An antibody Fv against a Xanthobacter iron-sulfur protein

The antibody covered a surface of strands and loops on a 2Fe-2S iron-sulfur cluster-binding protein from Xanthobacter. All structures and changes in binding described here came from computation, not experiment.

Target sequence: MARFTVETRSGDRQEVSGRDGASLLKAIRKGGIEELTAQCGGGCACATCHVFVTFPAGLAAPQISPGESRMLATSAARSLASRLACQLKLEPAMEGMVVVIAPGEPGSF

Starting Fv: VH: QVQLKESGPGLVAPSQSLSITCTVSGFSLTSYAVHWVRQPPGKGLEWLGVIYLKGNIRYNSALMSRLSINRDNSKSQVFLKLNSLQTDDTAIYYCARGGEGGGRYFDYWGQGTLVTVSA VL: DIQMTQSPASLSASVGETVTITCRASENIIDFLAWYQHKQGKSPQLLVYNMIRLAEGVPSRFSGSGSGTQFSLKINSLQPEDFGSYYCQHYHDPPYTFGGGTKLEIK

Predicted structure:
Amino acid sequence: MARFTVETRSGDRQEVSGRDGASLLKAIRKGGIEELTAQCGGGCACATCHVFVTFPAGLAAPQISPGESRMLATSAARSLASRLACQLKLEPAMEGMVVVIAPGEPGSF
Amino acid sequence: QVQLKESGPGLVAPSQSLSITCTVSGFSLTSYAVHWVRQPPGKGLEWLGVIYLKGNIRYNSALMSRLSINRDNSKSQVFLKLNSLQTDDTAIYYCARGGEGGGRYFDYWGQGTLVTVSA
Amino acid sequence: DIQMTQSPASLSASVGETVTITCRASENIIDFLAWYQHKQGKSPQLLVYNMIRLAEGVPSRFSGSGSGTQFSLKINSLQPEDFGSYYCQHYHDPPYTFGGGTKLEIK
């Protein structure tokens, strides 16, 4: 179980929790934050679930697959903190991370 | 043709309040955050606060006891009020639009309005 | 609150020179860092966001770099229109504070 902070596009911050191995996207949506979508259903074929993640100190950021990297490259908002929420699986070491929902992109994929 | 324009009182006495109106065009206040920034004469930029898309507000903690931000979406206006003025509140006051990338840097700025606090 | 320390406070350079302005954050801000140009009598103008990305219409002679807590704005081949003040700003967490500024003057 990991508890973490989610900041919405409106600047509101909420605490969200999720089970180990659950996708970050699913945990955020189950927490009632529906503005984060995945038009491709989490298949890494779009960037609509784009978030910025600040991992806890001491945690090496999980590796970004080439497919995730290609989808993120289509976003003008891409940052070194960018992840697709559907591609990140929760683990206990992520306790206390801060997740910021990226600006709404057109559903271009 | 995104535009922001500040309108303020010019000269205000100490201990009074200032009120500044930011009128925006080319975007909706329900789609972008609006920030307030000031620059005292001969000094740098100071962030004052933000009103977000859904109307929630964050203030610079150094000023939050004296500062309020409100808006009227139907008039495309954002309001800044600063109470209990002191002479060091003399500054050019700007409103600025939060950018879509990251959502928290300022891609368009108003021209600014000078407010002088003097007896 | 995150403090932004900008250096130098002032800088003199000739047209055609290359200059670098630096900014240090008191905490890790990843790449949530913007640079603004502010000319006397005008409003500030966004140059760089997310540390390295040029805002629309900004000439490629401007570039940002850095990571975490250390950041730079580089201006290659200075032009007459580049003289003015430059500010860094973080947007990791509120308050979104600015550096103290760098005044770039013609030598």

Numbering ran sequentially along each chain, and binder residues are marked heavy or light. At the start, heavy CDR-H2 held the target's turn from Ser10 to Asp12, and light Asp93 formed a salt bridge with target Arg13. Light CDR-L1 and CDR-L2 lay along target Ala76 to Ala81, with CDR-L1 also reaching target Phe52 and Thr54. Each mutant was compared with the parent, the best design up to that point.

Light Ile30Met was predicted to weaken binding greatly. The CDR-L1 isoleucine had packed against target Thr54 and Ala81, and the mutant could not be placed reliably. A branched side chain may have suited this spot better than long, flexible methionine.

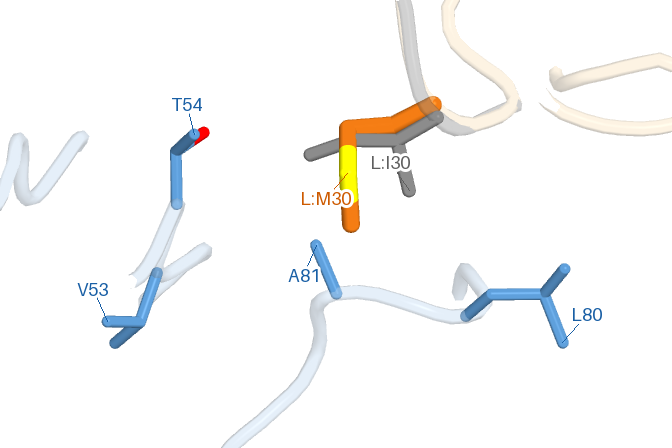
Light Ile30Met near target Thr54 and Ala81, with the old side chain gray, the new one orange and target residues blue. Here and below, any dashes link polar atoms that lie close in one sampled model; the text follows the consensus of the predictions, so the two can differ.

Heavy Leu53Thr was a poorer predicted binder. The CDR-H2 leucine had only grazed target Arg9, and the mutant's position on the target was uncertain, so the contacts offered little explanation.

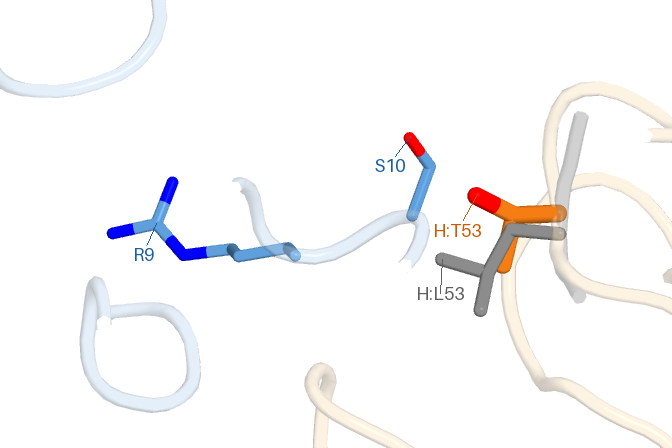
Heavy Leu53Thr near target Arg9 and Ser10.

Heavy Tyr52Ser + heavy Lys54Arg + heavy Arg104Lys + light Phe32Ile was predicted to bind far worse, with no dependable model of the complex. Heavy Tyr52 and Lys54 had rested on the target's Ser10 turn, light Phe32 on target Phe52 and Ala81, and heavy Arg104 lightly on target Glu7 and Val100. Removing both aromatic rings plausibly cost packing, though no swap was isolated.

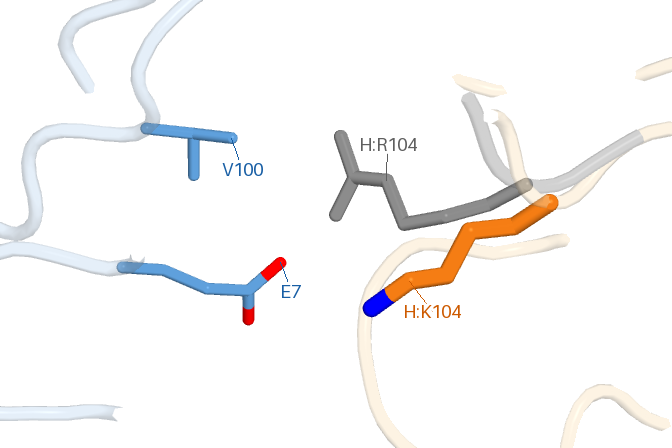
Heavy Arg104Lys near target Glu7 and Val100, with the mutant laid onto the parent's pose.

Heavy Tyr32Arg + Leu53Thr + Gly99Tyr + Gly101Asp was predicted to strengthen binding and became the parent. In CDR-H3, heavy Asp101 packed against target Arg9, an acid beside a base, where glycine had only brushed target Pro103. Heavy Glu100 gained packing on that proline. Heavy Thr53 skimmed target Ser10, while heavy positions 32 and 99 still made no steady contact. The credit belonged to the set, which included a swap that had fared worse alone.

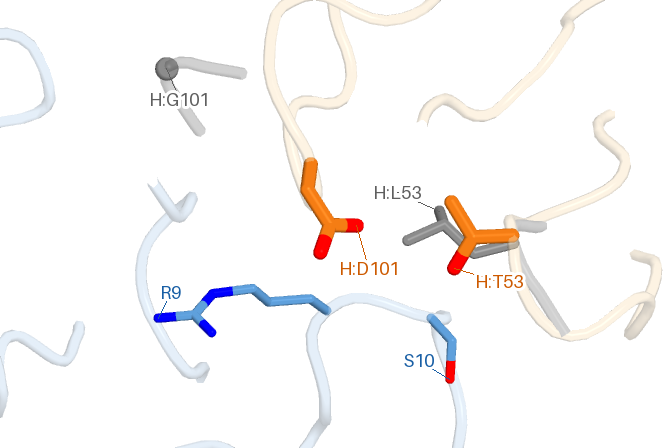
Heavy Gly101Asp and Leu53Thr near target Arg9 and Ser10, with the old binder laid onto the new pose.

Heavy Ser31Phe + heavy Tyr52Ala + heavy Arg97Trp + light Ile30Gln sharply diminished predicted binding and left the pose unresolved. Heavy Ser31 and Arg97 had lacked steady contacts, but heavy Tyr52 had packed on target Ser10 and Gly11, and light Ile30 on target Leu80 and Ala81. Lost packing or the added bulk could have been responsible.

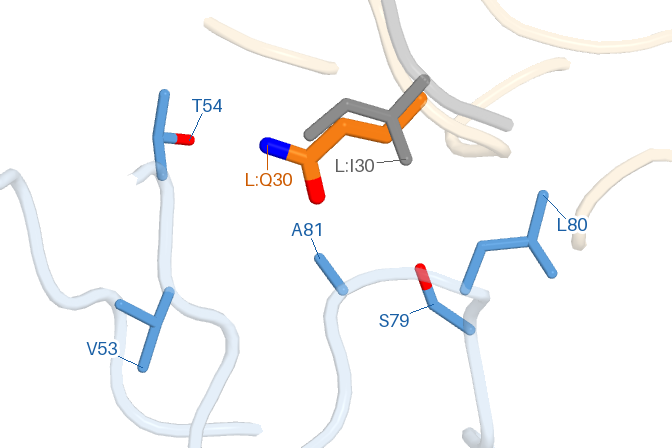
Light Ile30Gln near target Leu80 and Ala81, with the mutant laid onto the parent's pose.

Heavy Gly103Ala was predicted to boost binding greatly and was carried forward. The glycine had made no steady contact, whereas alanine packed on target Pro103. Its methyl group probably complemented the nonpolar ring and may have steadied a glycine-rich CDR-H3. Elsewhere, heavy Asn56 gained packing on target Ser10, and light Ile30 slipped off target Leu80.

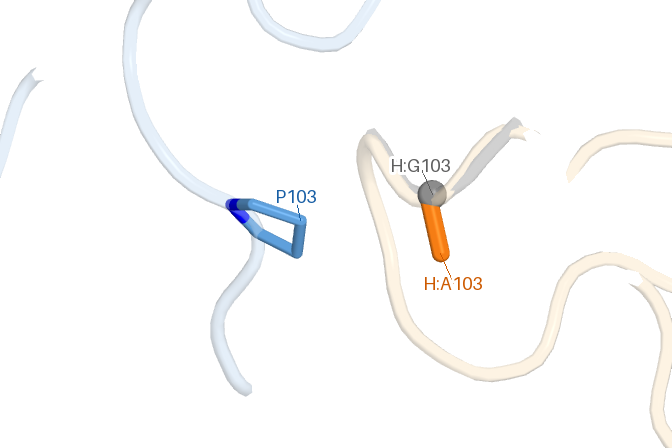
Heavy Gly103Ala beside target Pro103.

Heavy Tyr99Asn + Glu100Ala + Asp101Asn + Tyr105Glu was a much poorer predicted binder, without a credible pose. In the parent, heavy Asp101 had packed on target Arg9 and shared a backbone hydrogen bond with target Gly104. Heavy Glu100 had rested on target Pro103, heavy Tyr105 had grazed it, and heavy Tyr99 had no steady partner. Altering so much of CDR-H3 obscured which swap mattered.

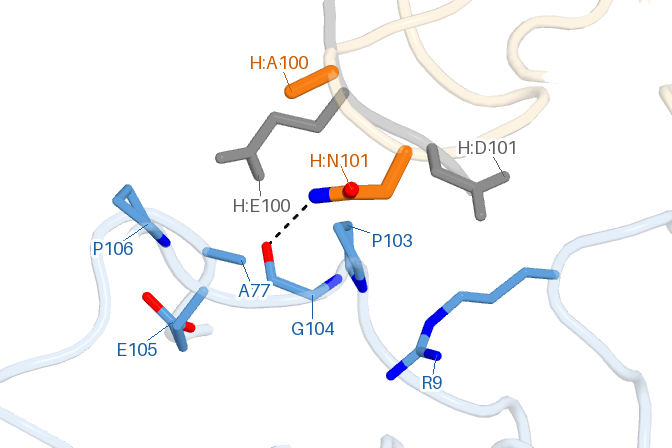
Heavy Asp101Asn and Glu100Ala near target Arg9 and Pro103 to Pro106.

Heavy Arg32Pro + light Ile30Leu + light Asp31Pro + light Tyr49Phe was predicted to weaken binding severely, and no trustworthy complex emerged. Light Asp31 had hydrogen-bonded to target Ser79 and the Leu80 backbone, and light Tyr49 to the target Ala76 backbone. Proline and phenylalanine lacked the polar groups for such bonds, a possible cause. Light Ile30 had packed on target Ala81, while heavy Arg32 had merely brushed target Pro106.

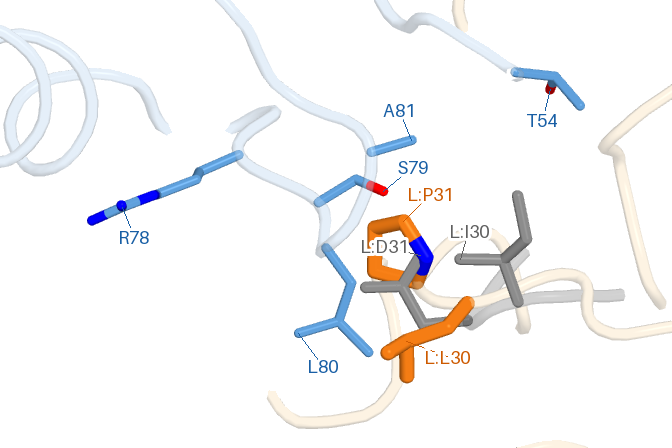
Light Asp31Pro and Ile30Leu near target Ser79, Leu80 and Ala81, with the mutant laid onto the parent's pose.

Light Tyr96Phe left predicted binding about the same and was not kept. Neither ring touched the target steadily from this CDR-L3 position, so the hydroxyl appeared dispensable. A close approach of like charges, heavy Arg58 and target Arg13, disappeared without evident benefit.

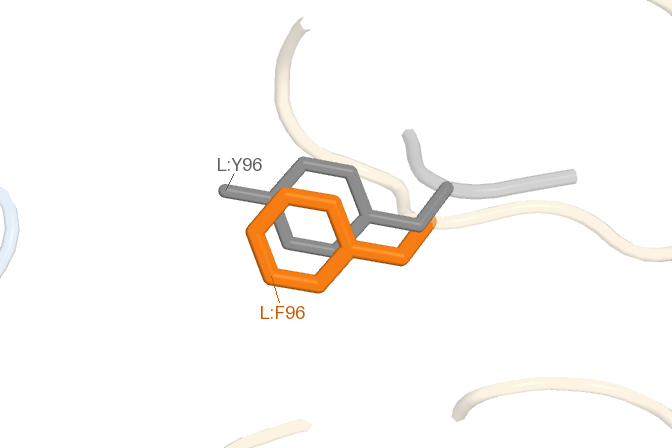
Light Tyr96Phe, with no target residue close enough to be drawn.

Heavy Tyr52Phe + heavy Asn56His + heavy Asp101Gly + light Arg53Tyr was predicted to bind much worse. Heavy Phe52 preserved the packing on target Ser10 and Gly11, and light Tyr53 still packed on and hydrogen-bonded to target Arg78. Heavy His56, however, only packed where asparagine had hydrogen-bonded to target Asp12 and the Ser10 backbone. Heavy Gly101 traded packing on target Arg9 and the bond to target Gly104 for a backbone bond with that arginine. These losses may have outweighed new packing by heavy Glu100 and light Phe32.

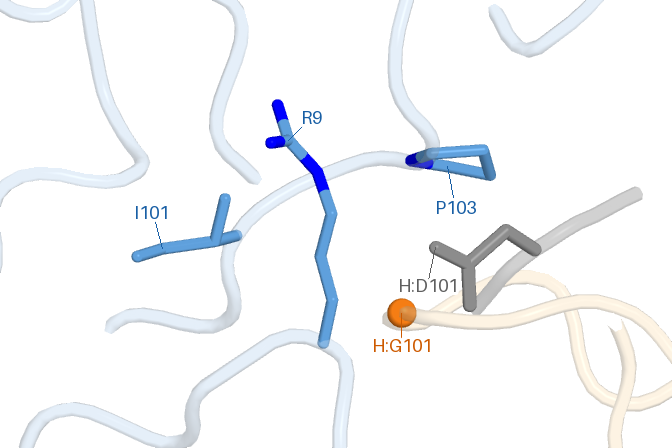
Heavy Asp101Gly near target Arg9 and Pro103, with the old binder laid onto the new pose.

Heavy Lys54Gln + heavy Arg58Pro + light Tyr49Ala + light Arg53Asn was predicted to diminish binding greatly, and its placement was unreliable. Heavy Lys54 had packed on target Ser10. Heavy Arg58, light Tyr49 and light Arg53 had hydrogen-bonded to the target backbone at Gly11, Ala76 and Arg78, respectively. The shorter replacements probably could not maintain that network.

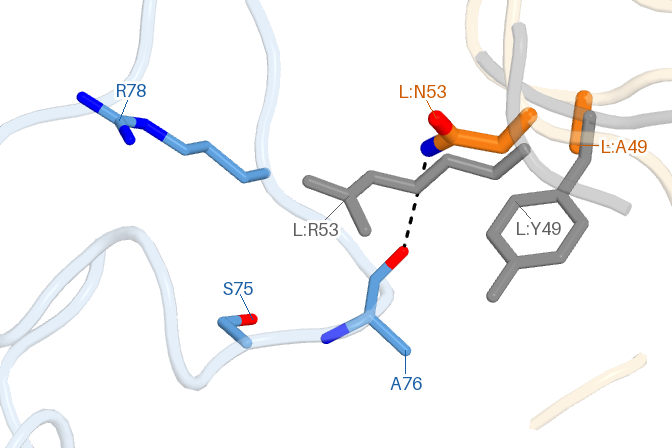
Light Arg53Asn and Tyr49Ala near target Ser75, Ala76 and Arg78.

Heavy Glu100Ala was a better predicted binder and became the parent, although the swap had appeared earlier in an unfavorable combination. Glutamate had packed on target Pro103, and alanine packed on target Pro106 instead. Heavy Arg32 gained hydrogen bonds to the target backbone at Pro106 and Ser108, and heavy Arg58 no longer crowded target Arg13. A small neutral side chain may have suited this proline-rich tail, which also carried the acidic target Glu105.

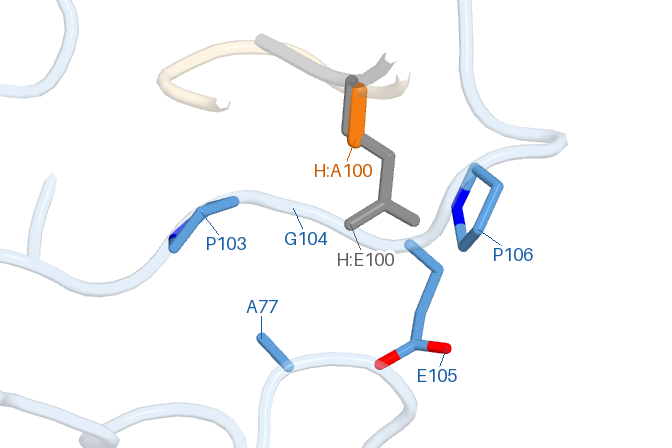
Heavy Glu100Ala near target Pro103, Glu105 and Pro106.

With heavy Arg32Leu, predicted binding was essentially unchanged, and the parent stayed. Leucine in CDR-H1 gave up the bonds to target Pro106 and Ser108 and made no steady contact. Those bonds therefore seemed to add little, and probably did not explain the preceding gain.

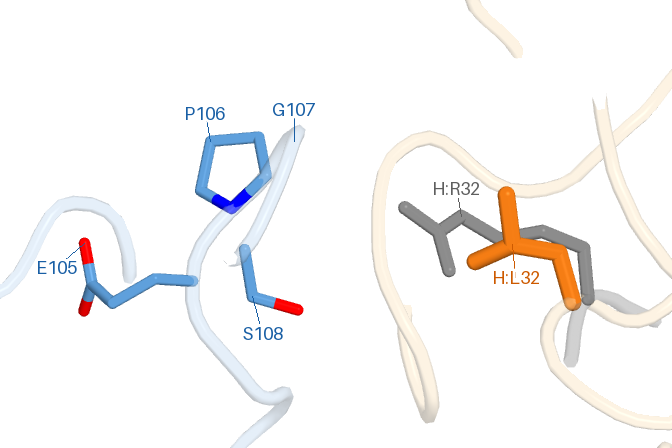
Heavy Arg32Leu near target Pro106 and Ser108.

Light Phe32Trp was predicted to bind about as well as the parent and was set aside. The larger ring kept the packing on target Phe52 and added a hydrogen bond to target Ser79, while heavy Arg104 lost its bond to the target Thr8 backbone. Gain and loss may have cancelled.

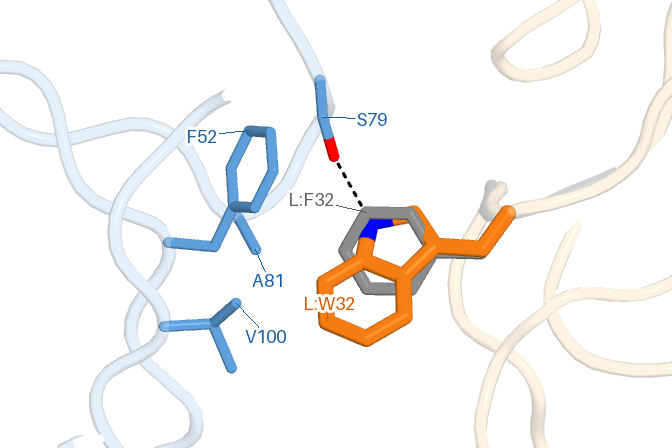
Light Phe32Trp near target Phe52 and Ser79.

Heavy Gly102Glu markedly weakened predicted binding. Glycine had lightly touched target Arg9 and Pro103, and glutamate packed on the arginine. Despite that charge match, CDR-H2 contacts shifted. Heavy Tyr52 lost target Gly11, and heavy Asn56 lost its bonds to target Asp12 and the Ser10 backbone. New contacts from heavy Asn56 and Arg58 to the same turn apparently did not compensate, suggesting there was too little room for glutamate.

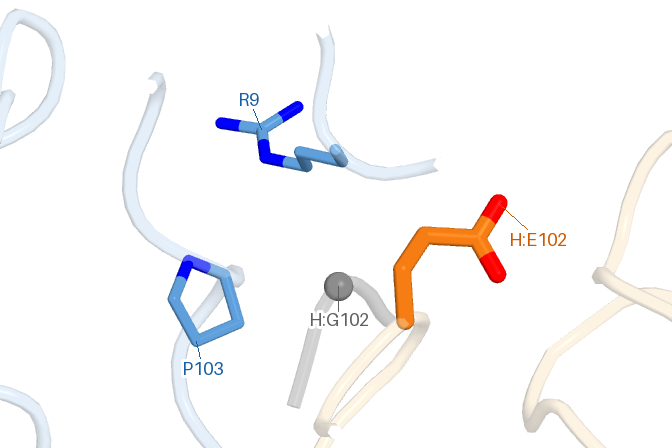
Heavy Gly102Glu near target Arg9 and Pro103.

Heavy Ser31Asp made no appreciable difference to predicted binding and was not adopted. Aspartate packed on target Phe109, which serine had only grazed, but a charged group presumably gained little from that nonpolar ring.

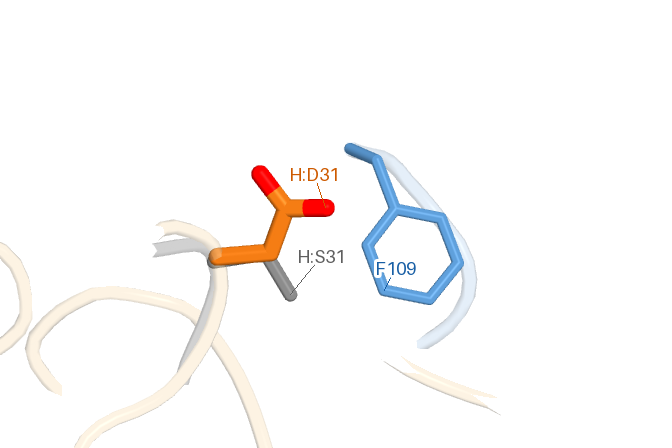
Heavy Ser31Asp beside target Phe109.

The best design carried heavy Tyr32Arg + Leu53Thr + Gly99Tyr + Glu100Ala + Gly101Asp + Gly103Ala, with the light chain unchanged. It was predicted to bind far better than the starting Fv, through a confidently modelled interface.

Final Fv: VH: QVQLKESGPGLVAPSQSLSITCTVSGFSLTSRAVHWVRQPPGKGLEWLGVIYTKGNIRYNSALMSRLSINRDNSKSQVFLKLNSLQTDDTAIYYCARGYADGARYFDYWGQGTLVTVSA VL: DIQMTQSPASLSASVGETVTITCRASENIIDFLAWYQHKQGKSPQLLVYNMIRLAEGVPSRFSGSGSGTQFSLKINSLQPEDFGSYYCQHYHDPPYTFGGGTKLEIK

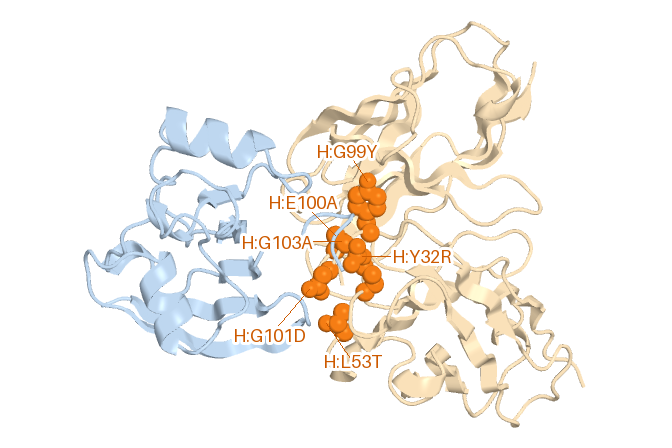
The final complex, with the target pale blue, the binder pale orange and side chains that differ from the start as orange spheres.

Against this target, the predictions favored small side chains where CDR-H3 met the proline-rich tail: alanine at heavy 103 against target Pro103, alanine at heavy 100 against target Pro106, and glycine rather than glutamate at heavy 102. Beside them, the best design placed heavy Asp101 on target Arg9 and heavy Arg104 in a salt bridge with target Glu7, though neither was tested alone.

The predictions also favored keeping branched, nonpolar light Ile30 on target Ala81 and an aromatic light residue 32 on target Phe52. Combined swaps suggested, less directly, retaining heavy Tyr52, Asn56 and Arg58 at the target's Ser10 turn, and the hydrogen-bonding light Asp31, Tyr49 and Arg53 along target Ser75 to Leu80. Light Asn50 and Asp93 contributed polar contacts but were never varied. Heavy 31, heavy 32 and light 96 tolerated the single swaps tried, and extra contacts at the tip of the tail brought little. The changes to avoid were methionine at light 30, a bulky acid at heavy 102, and removal of several established packing or hydrogen-bonding groups at once.